# Designing a nanobody against a FlgD Ig-like domain

The target is a FlgD Ig-like domain-containing protein from Candidatus Cloacimonas sp.

Target sequence: MEKSAPVKLDIYNIKGQKVRSLADEVYTGRIHAIDWDAKDDHGRACSSGVYYLRVISGGMSSKHKMLLIK

Starting nanobody, numbered sequentially along the chain: QVQLVESGGGPVEAGGSLRLSCAASGRITSNFVIAWFRQAPGKEREFLSVLLWSNGRTSIADSVKGRFTMSRDPAKITVYLQMNGLKPEDTAVYYCAALNLRPGSNVFAESGIKDWGQGTQVTVSS

Modelled complex:
């Protein structure tokens, strides 16, 4: 039985600034399957480099280092 | 698995230049990326640059942009990191790392990188 829960997914840069809020959706727990178009909340392309994905679900949060190449 | 071997590190005076090499072998797909990282004593590993093998496009971290460039030898699976204007704060062990991306993806978790080289030491004296 697979667990599903509503999640909030936010992308932060290395300065800790939120650059993108992804829509709340049911999430299966596969962090490396997150589909981010590499754009910030204003539709502008983000630079290649290090970002952090913050996952908030069920009162728990986690942060995952991500790399962007474009 | 991909095997990675770095070379070209060593001592250098401030303001000098070095060229690092990373030779890759093993299982290489069309979505292969290869990247340079560094780690100074007591600091977290720092991303420097990445190259997408299929088209040769590169991206360089802002902290070293203008001083470091990444390139490849298309005749063999080898990438280079050209480091100019070196400073004492560039002293670190430099690693190459590689993975095969998922189709259609340009974002990946650093924790998902399984293939790392042994590292090559760069020491910049003042």
């Amino acid at each position: 039985m697979e667990k599903s829960a509503p999640v909030k997914l936010d992308i932060y840069n290395i300065k800790g600034q939120k650059v993108r809020s992804l829509a709340d959706e049911v999430y299966t727990g596969r962090i490396h399957a997150i589909d981010w178009d590499a754009k910030d909340d204003h539709g502008r392309a983000c630079s290649s480099g290090v970002y952090y994905l913050r996952v908030i679900s069920g009162g728990m949060s986690s942060k995952h280092k991500m790399l962007l190449i474009k | 698995q991909v095997q990675l071997v770095e070379s070209g590190g060593g001592p250098v005076e401030a303001g000098g230049s070095l060229r690092l090499s990373c030779a890759a072998s093993g299982r290489i797909t069309s979505n292969f990326v290869i990247a340079w990282f560094r780690q100074a004593p007591g600091k977290e590993r720092e991303f420097l640059s990445v190259l997408l093998w299929s088209n040769g496009r590169t991206s360089i971290a802002d902290s070293v942009k203008g001083r470091f460039t990444m390139s490849r030898d298309p005749a063999k699976i080898t990438v280079y990191l050209q480091m100019n204007g070196l400073k004492p704060e560039d002293t670190a062990v430099y690693y190459c790392a590689a993975l095969n991306l998922r189709p259609g993806s340009n974002v990946f978790a650093e924790s998902g990188i399984k293939d790392w080289g042994q590292g090559t030491q760069v020491t910049v004296s003042s």

Every structure and binding outcome described here is a computational prediction, and none comes from an experiment.

## The binder's three CDR loops

Round 1 tests V33P/L52F, and the variant is one to drop, with far weaker predicted binding. In the starting design, our first template, Val33 in CDR1 and Leu52 in CDR2 only graze target Ile69. The variant cannot be placed reliably on the target, so there are no new contacts to inspect. Proline restricts the backbone and phenylalanine adds bulk, and either could be responsible.

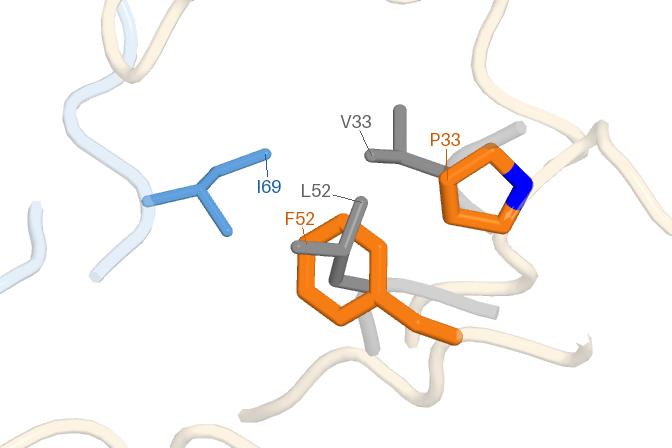
V33P and L52F are shown near target Ile69, with old side chains in gray, new ones in orange and target residues in blue. Dashes in these pictures mark polar contacts in a single prediction; the text counts only contacts that most of the models share.

In round 2, the R57E/F108L variant's predicted affinity falls sharply. Arg57 in CDR2 only brushes target Ile69, but Phe108 in CDR3 both lies against target Leu67 and hydrogen-bonds to it, backbone to backbone. No dependable complex emerges, leaving the charge reversal and the lost ring equally suspect.

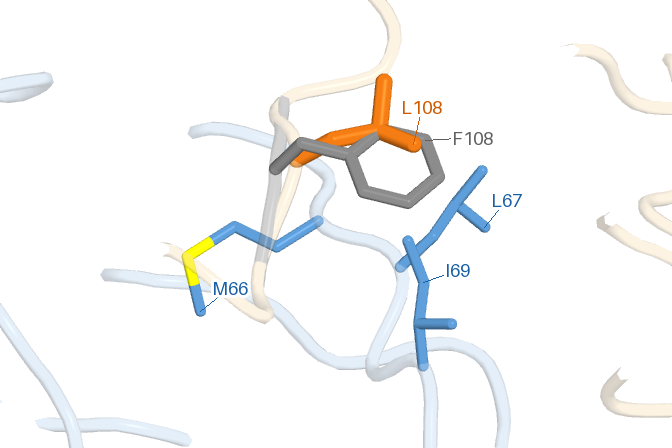
F108L is shown with target Met66, Leu67 and Ile69.

Round 3 brings N106L/E110S, which is predicted to impair binding severely. In the template's CDR3, Asn106 pairs its backbone with target Ile69, while Glu110 does the same with target Lys65 and adds a salt bridge. Serine cannot supply that charge, a plausible cost, although the variant's position is too uncertain to confirm it. Notice that binder residues 106, 108 and 110 bond to alternate target residues, much as neighbouring β-strands do.

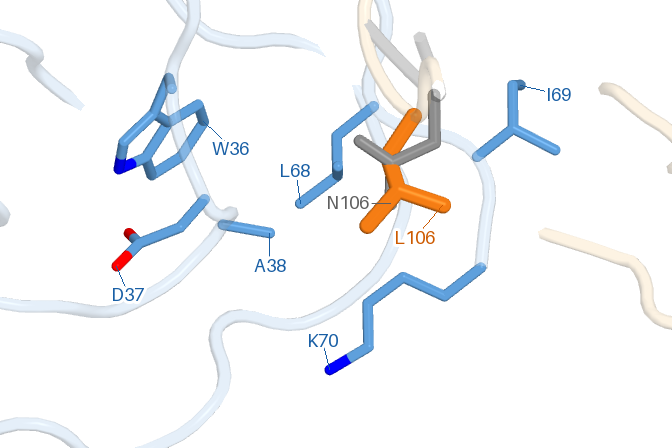
N106L is shown with target Trp36, Asp37, Ala38, Leu68, Ile69 and Lys70.

## Position 109 and the surrounding contacts

Round 4 tests V50I/A109F, and this variant is a keeper, predicted to bind better. At binder position 50 in CDR2, isoleucine touches target Ile69 just as valine does. In CDR3, Ala109 reaches only target Met66, whereas Phe109 also meets His32, Leu53 and His64. Binder Asn106 gains contact with target Leu68 too. The ring plausibly covers surface that a methyl group leaves exposed, though the substitutions are not tested separately. Both enter the template.

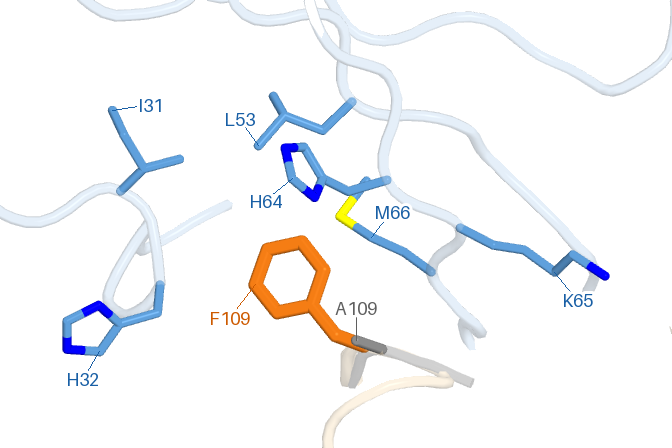
A109F is shown with target Ile31, His32, Leu53, His64, Lys65 and Met66.

In round 5, the R57W/F109Q variant's computed affinity drops steeply. Binder Arg57, which now rests against target Lys70, becomes a bulky aromatic, and the Phe109 ring becomes a polar amide. Glutamine may suit the greasy target Leu53 and Met66 poorly, but the model finds no convincing arrangement in which to check this.

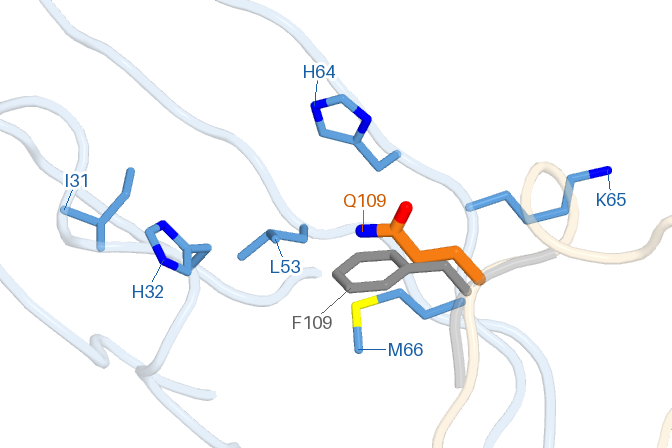
F109Q is shown with target Ile31, His32, Leu53, His64, Lys65 and Met66.

Round 6 tries L52N/F109M, which is expected to weaken binding. Met109 keeps target Leu53, His64 and Met66, and trades His32 for Ile34. Binder Asn52 touches target Ile69 more fully than leucine does, while binder Arg57 loses target Lys70. A flexible methionine may fit less snugly than a ring, but the CDR2 changes could matter as well.

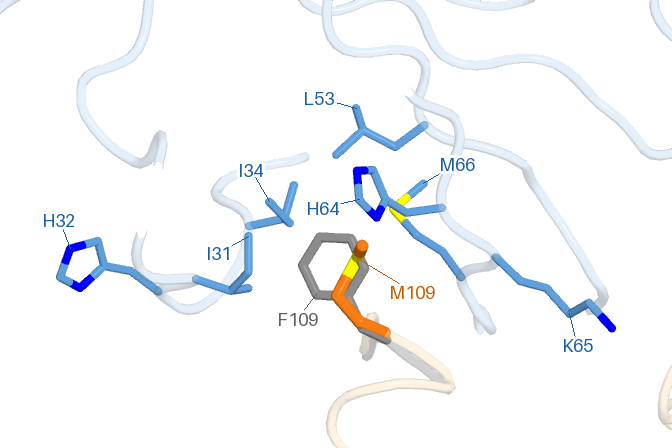
F109M is shown with target Ile31, His32, Ile34, Leu53, His64, Lys65 and Met66.

Round 7 tests V33I/F108P, a variant to discard, as it is expected to bind far worse. No trustworthy complex is found. Isoleucine adds just one carbon at the fringe of the interface, near target Ile69. Proline is the likelier culprit, because it lacks the amide hydrogen that binder position 108 could donate when pairing with target Leu67.

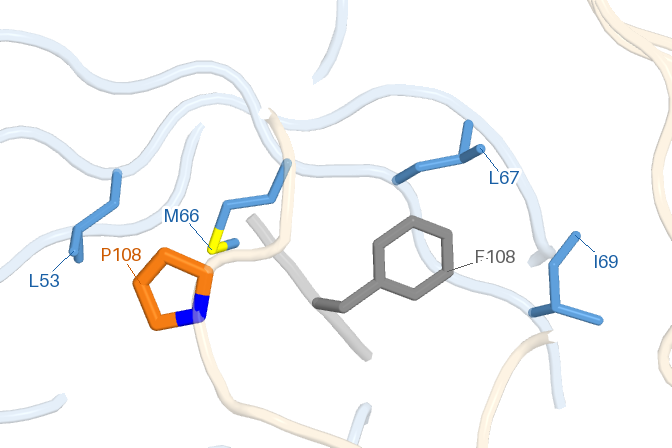
F108P is shown with target Leu53, Met66, Leu67 and Ile69.

In round 8, the F108I/F109L variant's predicted affinity decreases. Ile108 retains the backbone bond to target Leu67, but its side chain shifts to Ile69. Leu109 touches target Ile31, His32 and Met66, giving up Leu53 and His64. Binder Val107 also loses target Leu68, and binder Arg57 loses target Lys70. The pair appears to seat CDR3 less well.

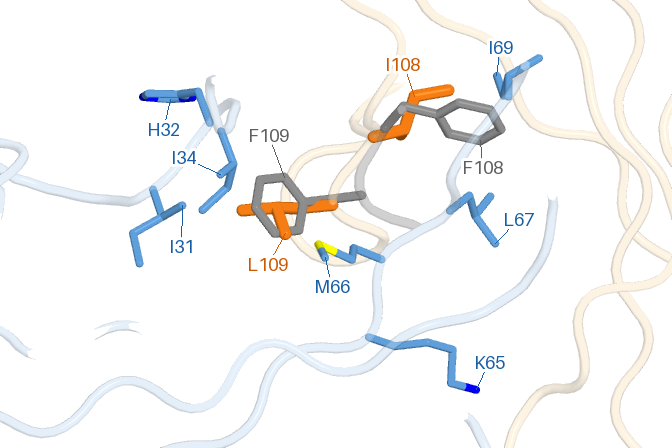
F108I and F109L are shown with target Ile31, His32, Ile34, Lys65, Met66, Leu67 and Ile69.

Round 9 introduces R57Y/N106Q, which is predicted to impair binding. Tyr57 keeps arginine's contact with target Lys70, adds Ile69 and hydrogen-bonds to Ser48. The longer Gln106 preserves the backbone bond to target Ile69 but loses contact with Leu68. That loss alone is a thin explanation, and the round shows that new contacts need not bring a better prediction.

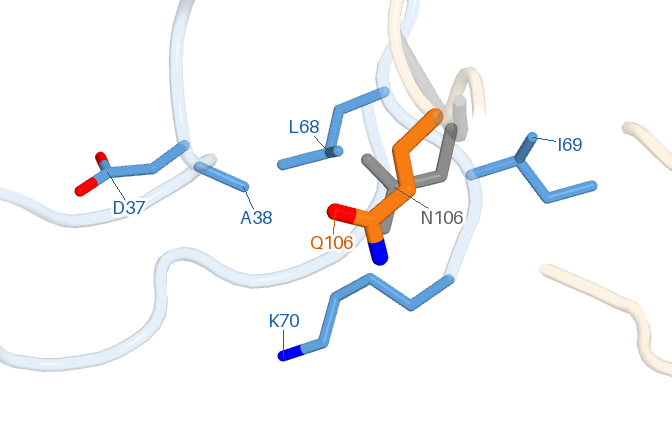
N106Q is shown with target Asp37, Ala38, Leu68, Ile69 and Lys70.

Round 10 tests F108I/F109I, and the variant shows no real gain or loss in predicted binding, so the template stays. Ile108 keeps both interactions with target Leu67, while Ile109 touches only Met66. Binder Arg102 gains a hydrogen bond to the backbone of target Ala33, and binder Val107 loses target Leu68. Only position 109 differs from round 8, so isoleucine outperforms leucine in this setting. Its sparse contacts do not explain why, though β-branched residues do favor an extended backbone.

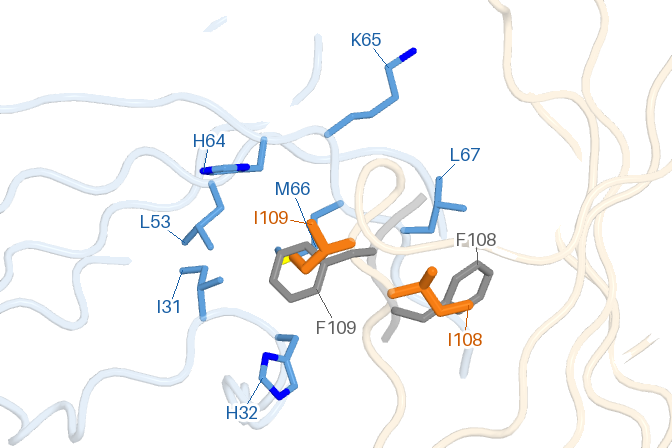
F108I and F109I are shown with target Ile31, His32, Leu53, His64, Lys65, Met66 and Leu67.

## CDR2 and the target's C-terminal end

In round 11, the L52A/N106S variant's modelled affinity is roughly maintained, and the template is unchanged. Ala52 skims target Ile69 as leucine does. Ser106 keeps the backbone bond to Ile69 without touching target Leu68, and binder Arg57 loses target Lys70. Leucine's bulk and these two side-chain contacts therefore seem dispensable.

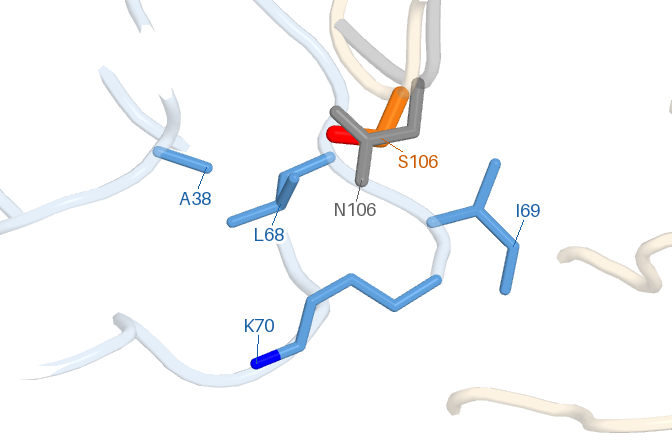
N106S is shown with target Ala38, Leu68, Ile69 and Lys70.

Round 12 brings L52R/S111D, which is predicted to improve binding. Where Leu52 hardly reaches the target, Arg52 hydrogen-bonds to the backbones of Ile69 and Lys70 and lies along Lys70. In CDR3, Ser111 has no stable partner, but Asp111 hydrogen-bonds to target His32. Binder Asn106 shifts its contact from target Leu68 to Ile69, and binder Arg57 loses target Lys70. Two largely idle positions thus acquire polar partners, and either or both may account for the gain. Both substitutions join the template.

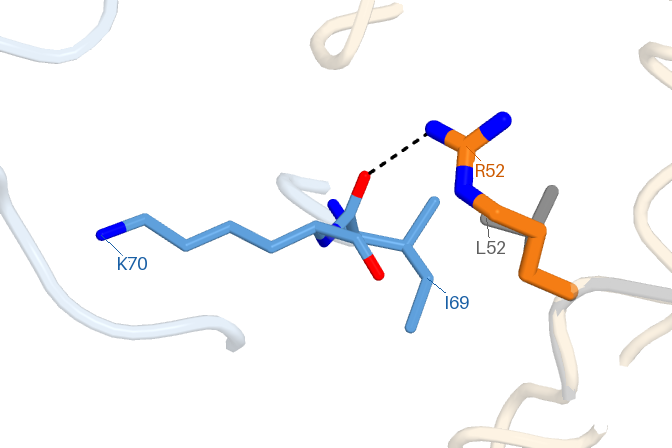
L52R is shown with target Ile69 and Lys70.

Round 13 tests R52K/F108Y, and the variant is set aside, with much poorer predicted binding. Lys52 touches target Ile69 and Lys70 but makes neither of arginine's hydrogen bonds. Tyr108 preserves both interactions with target Leu67. The missing bonds may contribute, as may a hydroxyl in nonpolar surroundings, but the contacts do not account for so large a fall.

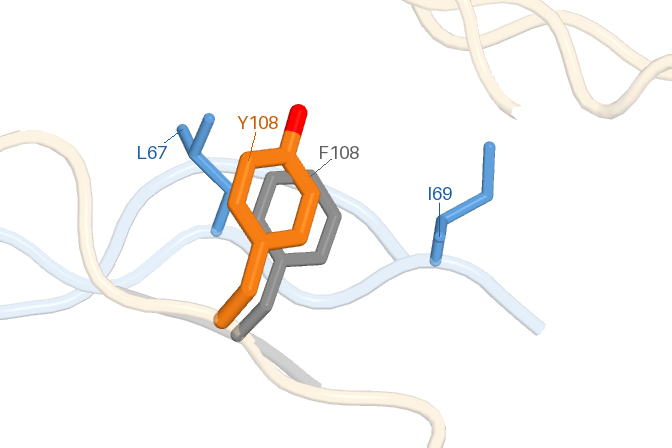
F108Y is shown with target Leu67 and Ile69.

In round 14, the V33Y/R52K variant's expected affinity decreases. Tyr33 makes real contact with target Ile69, which valine only approaches. Lys52, however, has no lasting target contact, and binder Asn106 no longer rests against target Ile69. The added ring apparently fails to make up for the lost hydrogen bonds, and it may itself disturb its neighbours.

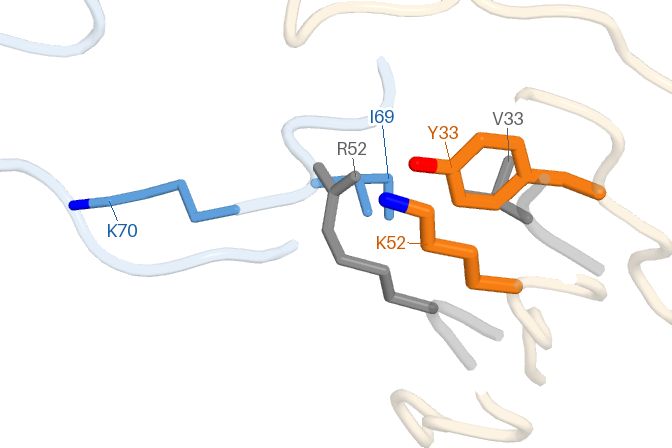
V33Y and R52K are shown with target Ile69 and Lys70.

## Both ends of the CDR3 contact

Round 15 tries R102P/F109L, which is expected to weaken binding. Neither arginine nor proline at binder position 102 contacts the target consistently. Phe109 in this template meets target Ile31, His32, Leu53, His64 and Met66, and leucine keeps all but Leu53. Binder Arg52 trades its hold on target Lys70 for closer contact with Ile69, and binder Val107 loses target Leu68. This echoes the leucine in round 8, although proline could also reshape the loop.

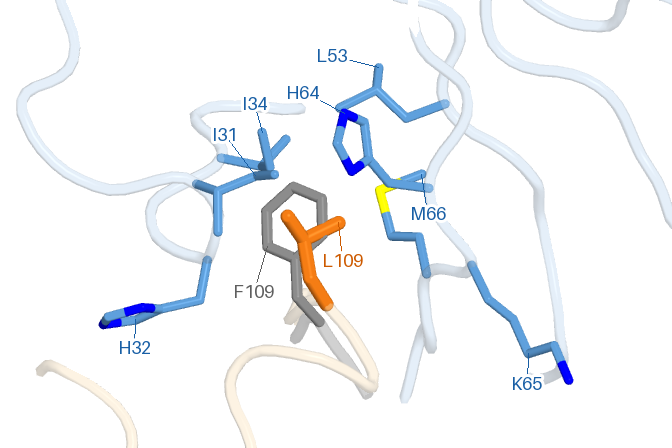
F109L is shown with target Ile31, His32, Ile34, Leu53, His64, Lys65 and Met66.

Round 16 tests R52Q/D111Q, another variant to drop, since it is predicted to bind worse. Gln52 bonds to the backbone of target Lys70 but merely touches Ile69. Gln111 bonds to target His64 instead of His32, and binder Phe108 gains contact with target Ile69. Both substitutions remove a charge, so neutral amides may be weaker partners at one or both sites.

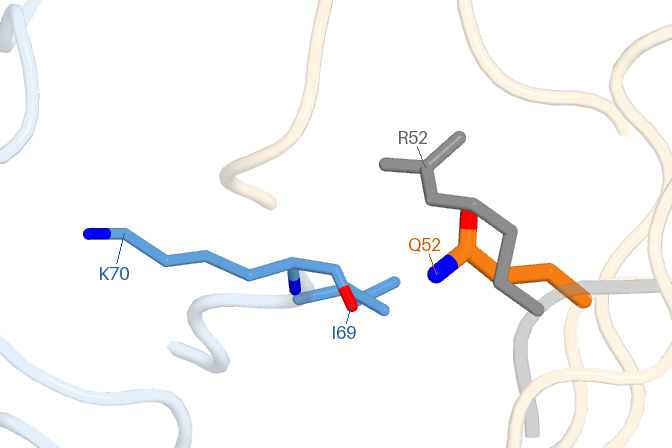
R52Q is shown with target Ile69 and Lys70.

In round 17, the I50V/N106D variant's predicted affinity increases. Binder position 50 returns to valine and still touches target Ile69. Asp106 keeps the backbone bond to Ile69, while its side-chain contact moves from that residue to target Lys70. Binder Asn55 gains a hydrogen bond to the Lys70 backbone. A negative charge plausibly suits the neighbouring lysine, though no salt bridge appears and valine may share the credit. The template takes both substitutions.

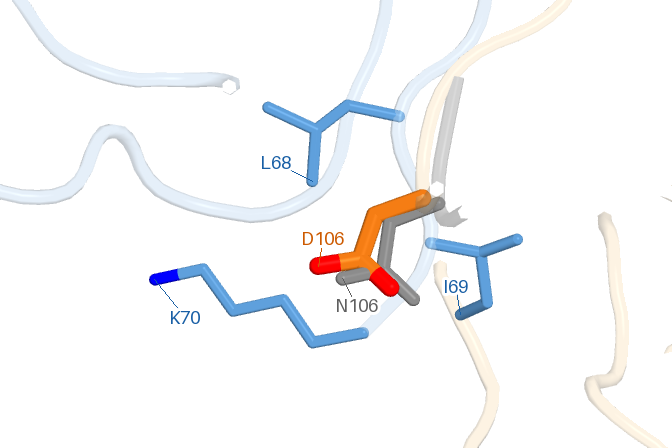
N106D is shown with target Leu68, Ile69 and Lys70.

Round 18 introduces V50G/D106F, which is predicted to impair binding. Gly50, with no side chain, nearly loses target Ile69, although binder Phe108 picks it up. Phe106 keeps the backbone bond to target Ile69 and the contact with Lys70, but carries no charge. In CDR2, Asn55 loses its bond to target Lys70 and Ser59 leaves target Ser48. A gap at position 50 and an uncharged ring at 106 are both plausible costs.

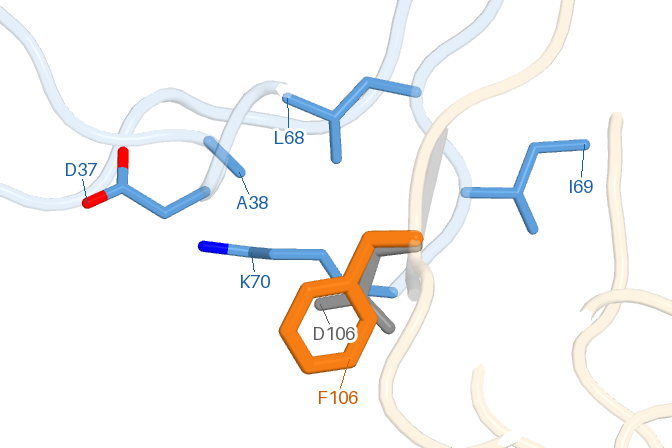
D106F is shown with target Asp37, Ala38, Leu68, Ile69 and Lys70.

Round 19 tests L51M/R52K, and the variant neither gains nor loses appreciably in computed binding, so the template stands. Binder position 51 stays clear of the target with either residue. This time Lys52 reproduces arginine's bond to the backbone of target Ile69, and it touches both Ile69 and Lys70. The binder's Asn55 and Ser59 contacts lapse, while its Arg102 bonds to the backbone of target Ile34 and its Asp106 touches target Ile69. Taken with rounds 13 and 14, this suggests that lysine can serve when it keeps the hydrogen bond.

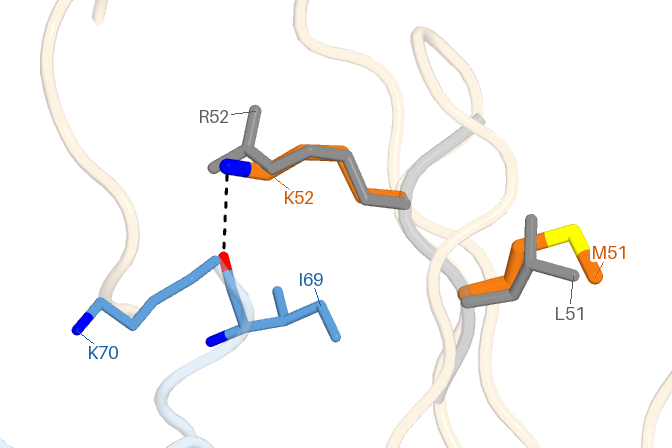
L51M and R52K are shown with target Ile69 and Lys70.

## What the target asks of a binder

The best design is the template from round 17. It differs from the start by L52R/N106D/A109F/S111D and is predicted to bind far better, with a confidently modelled interface.

Final sequence: QVQLVESGGGPVEAGGSLRLSCAASGRITSNFVIAWFRQAPGKEREFLSVLRWSNGRTSIADSVKGRFTMSRDPAKITVYLQMNGLKPEDTAVYYCAALNLRPGSDVFFEDGIKDWGQGTQVTVSS

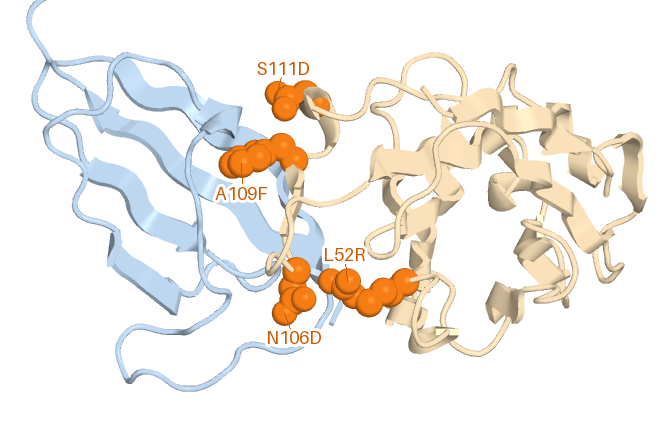
The whole final complex is shown with the target in pale blue, the binder in pale orange and the side chains that differ from the start as orange spheres.

The predictions favor a CDR3 that runs along the target's last strand, with binder positions 106, 108 and 110 bonded to the backbones of target Ile69, Leu67 and Lys65. Its middle should be hydrophobic. Val107 meets target Trp36, Met66 and Leu68, Phe108 covers Leu67, and Phe109 spans Ile31, His32, Leu53, His64 and Met66. Isoleucines at 108 and 109 together are a tolerated alternative. The flanks are best acidic, with Asp106 beside target Lys70, Glu110 salt-bridged to Lys65 and Asp111 bonded to His32.

Outside CDR3, framework Phe47 covers the target's Val50 and Leu67. In CDR2, the predictions favor a branched hydrophobic residue at position 50 against target Ile69, and a long, positively charged hydrogen-bond donor at 52, most reliably arginine.

They disfavor proline, leucine or tyrosine at 108, and glutamine, methionine or leucine at 109. Larger side chains at 106, glycine at 50 and loss of the acid at 110 also appear only in poorer variants, as do all the tested replacements at 33 and 57. Because every substitution comes with a partner, these preferences remain inferences from pairs.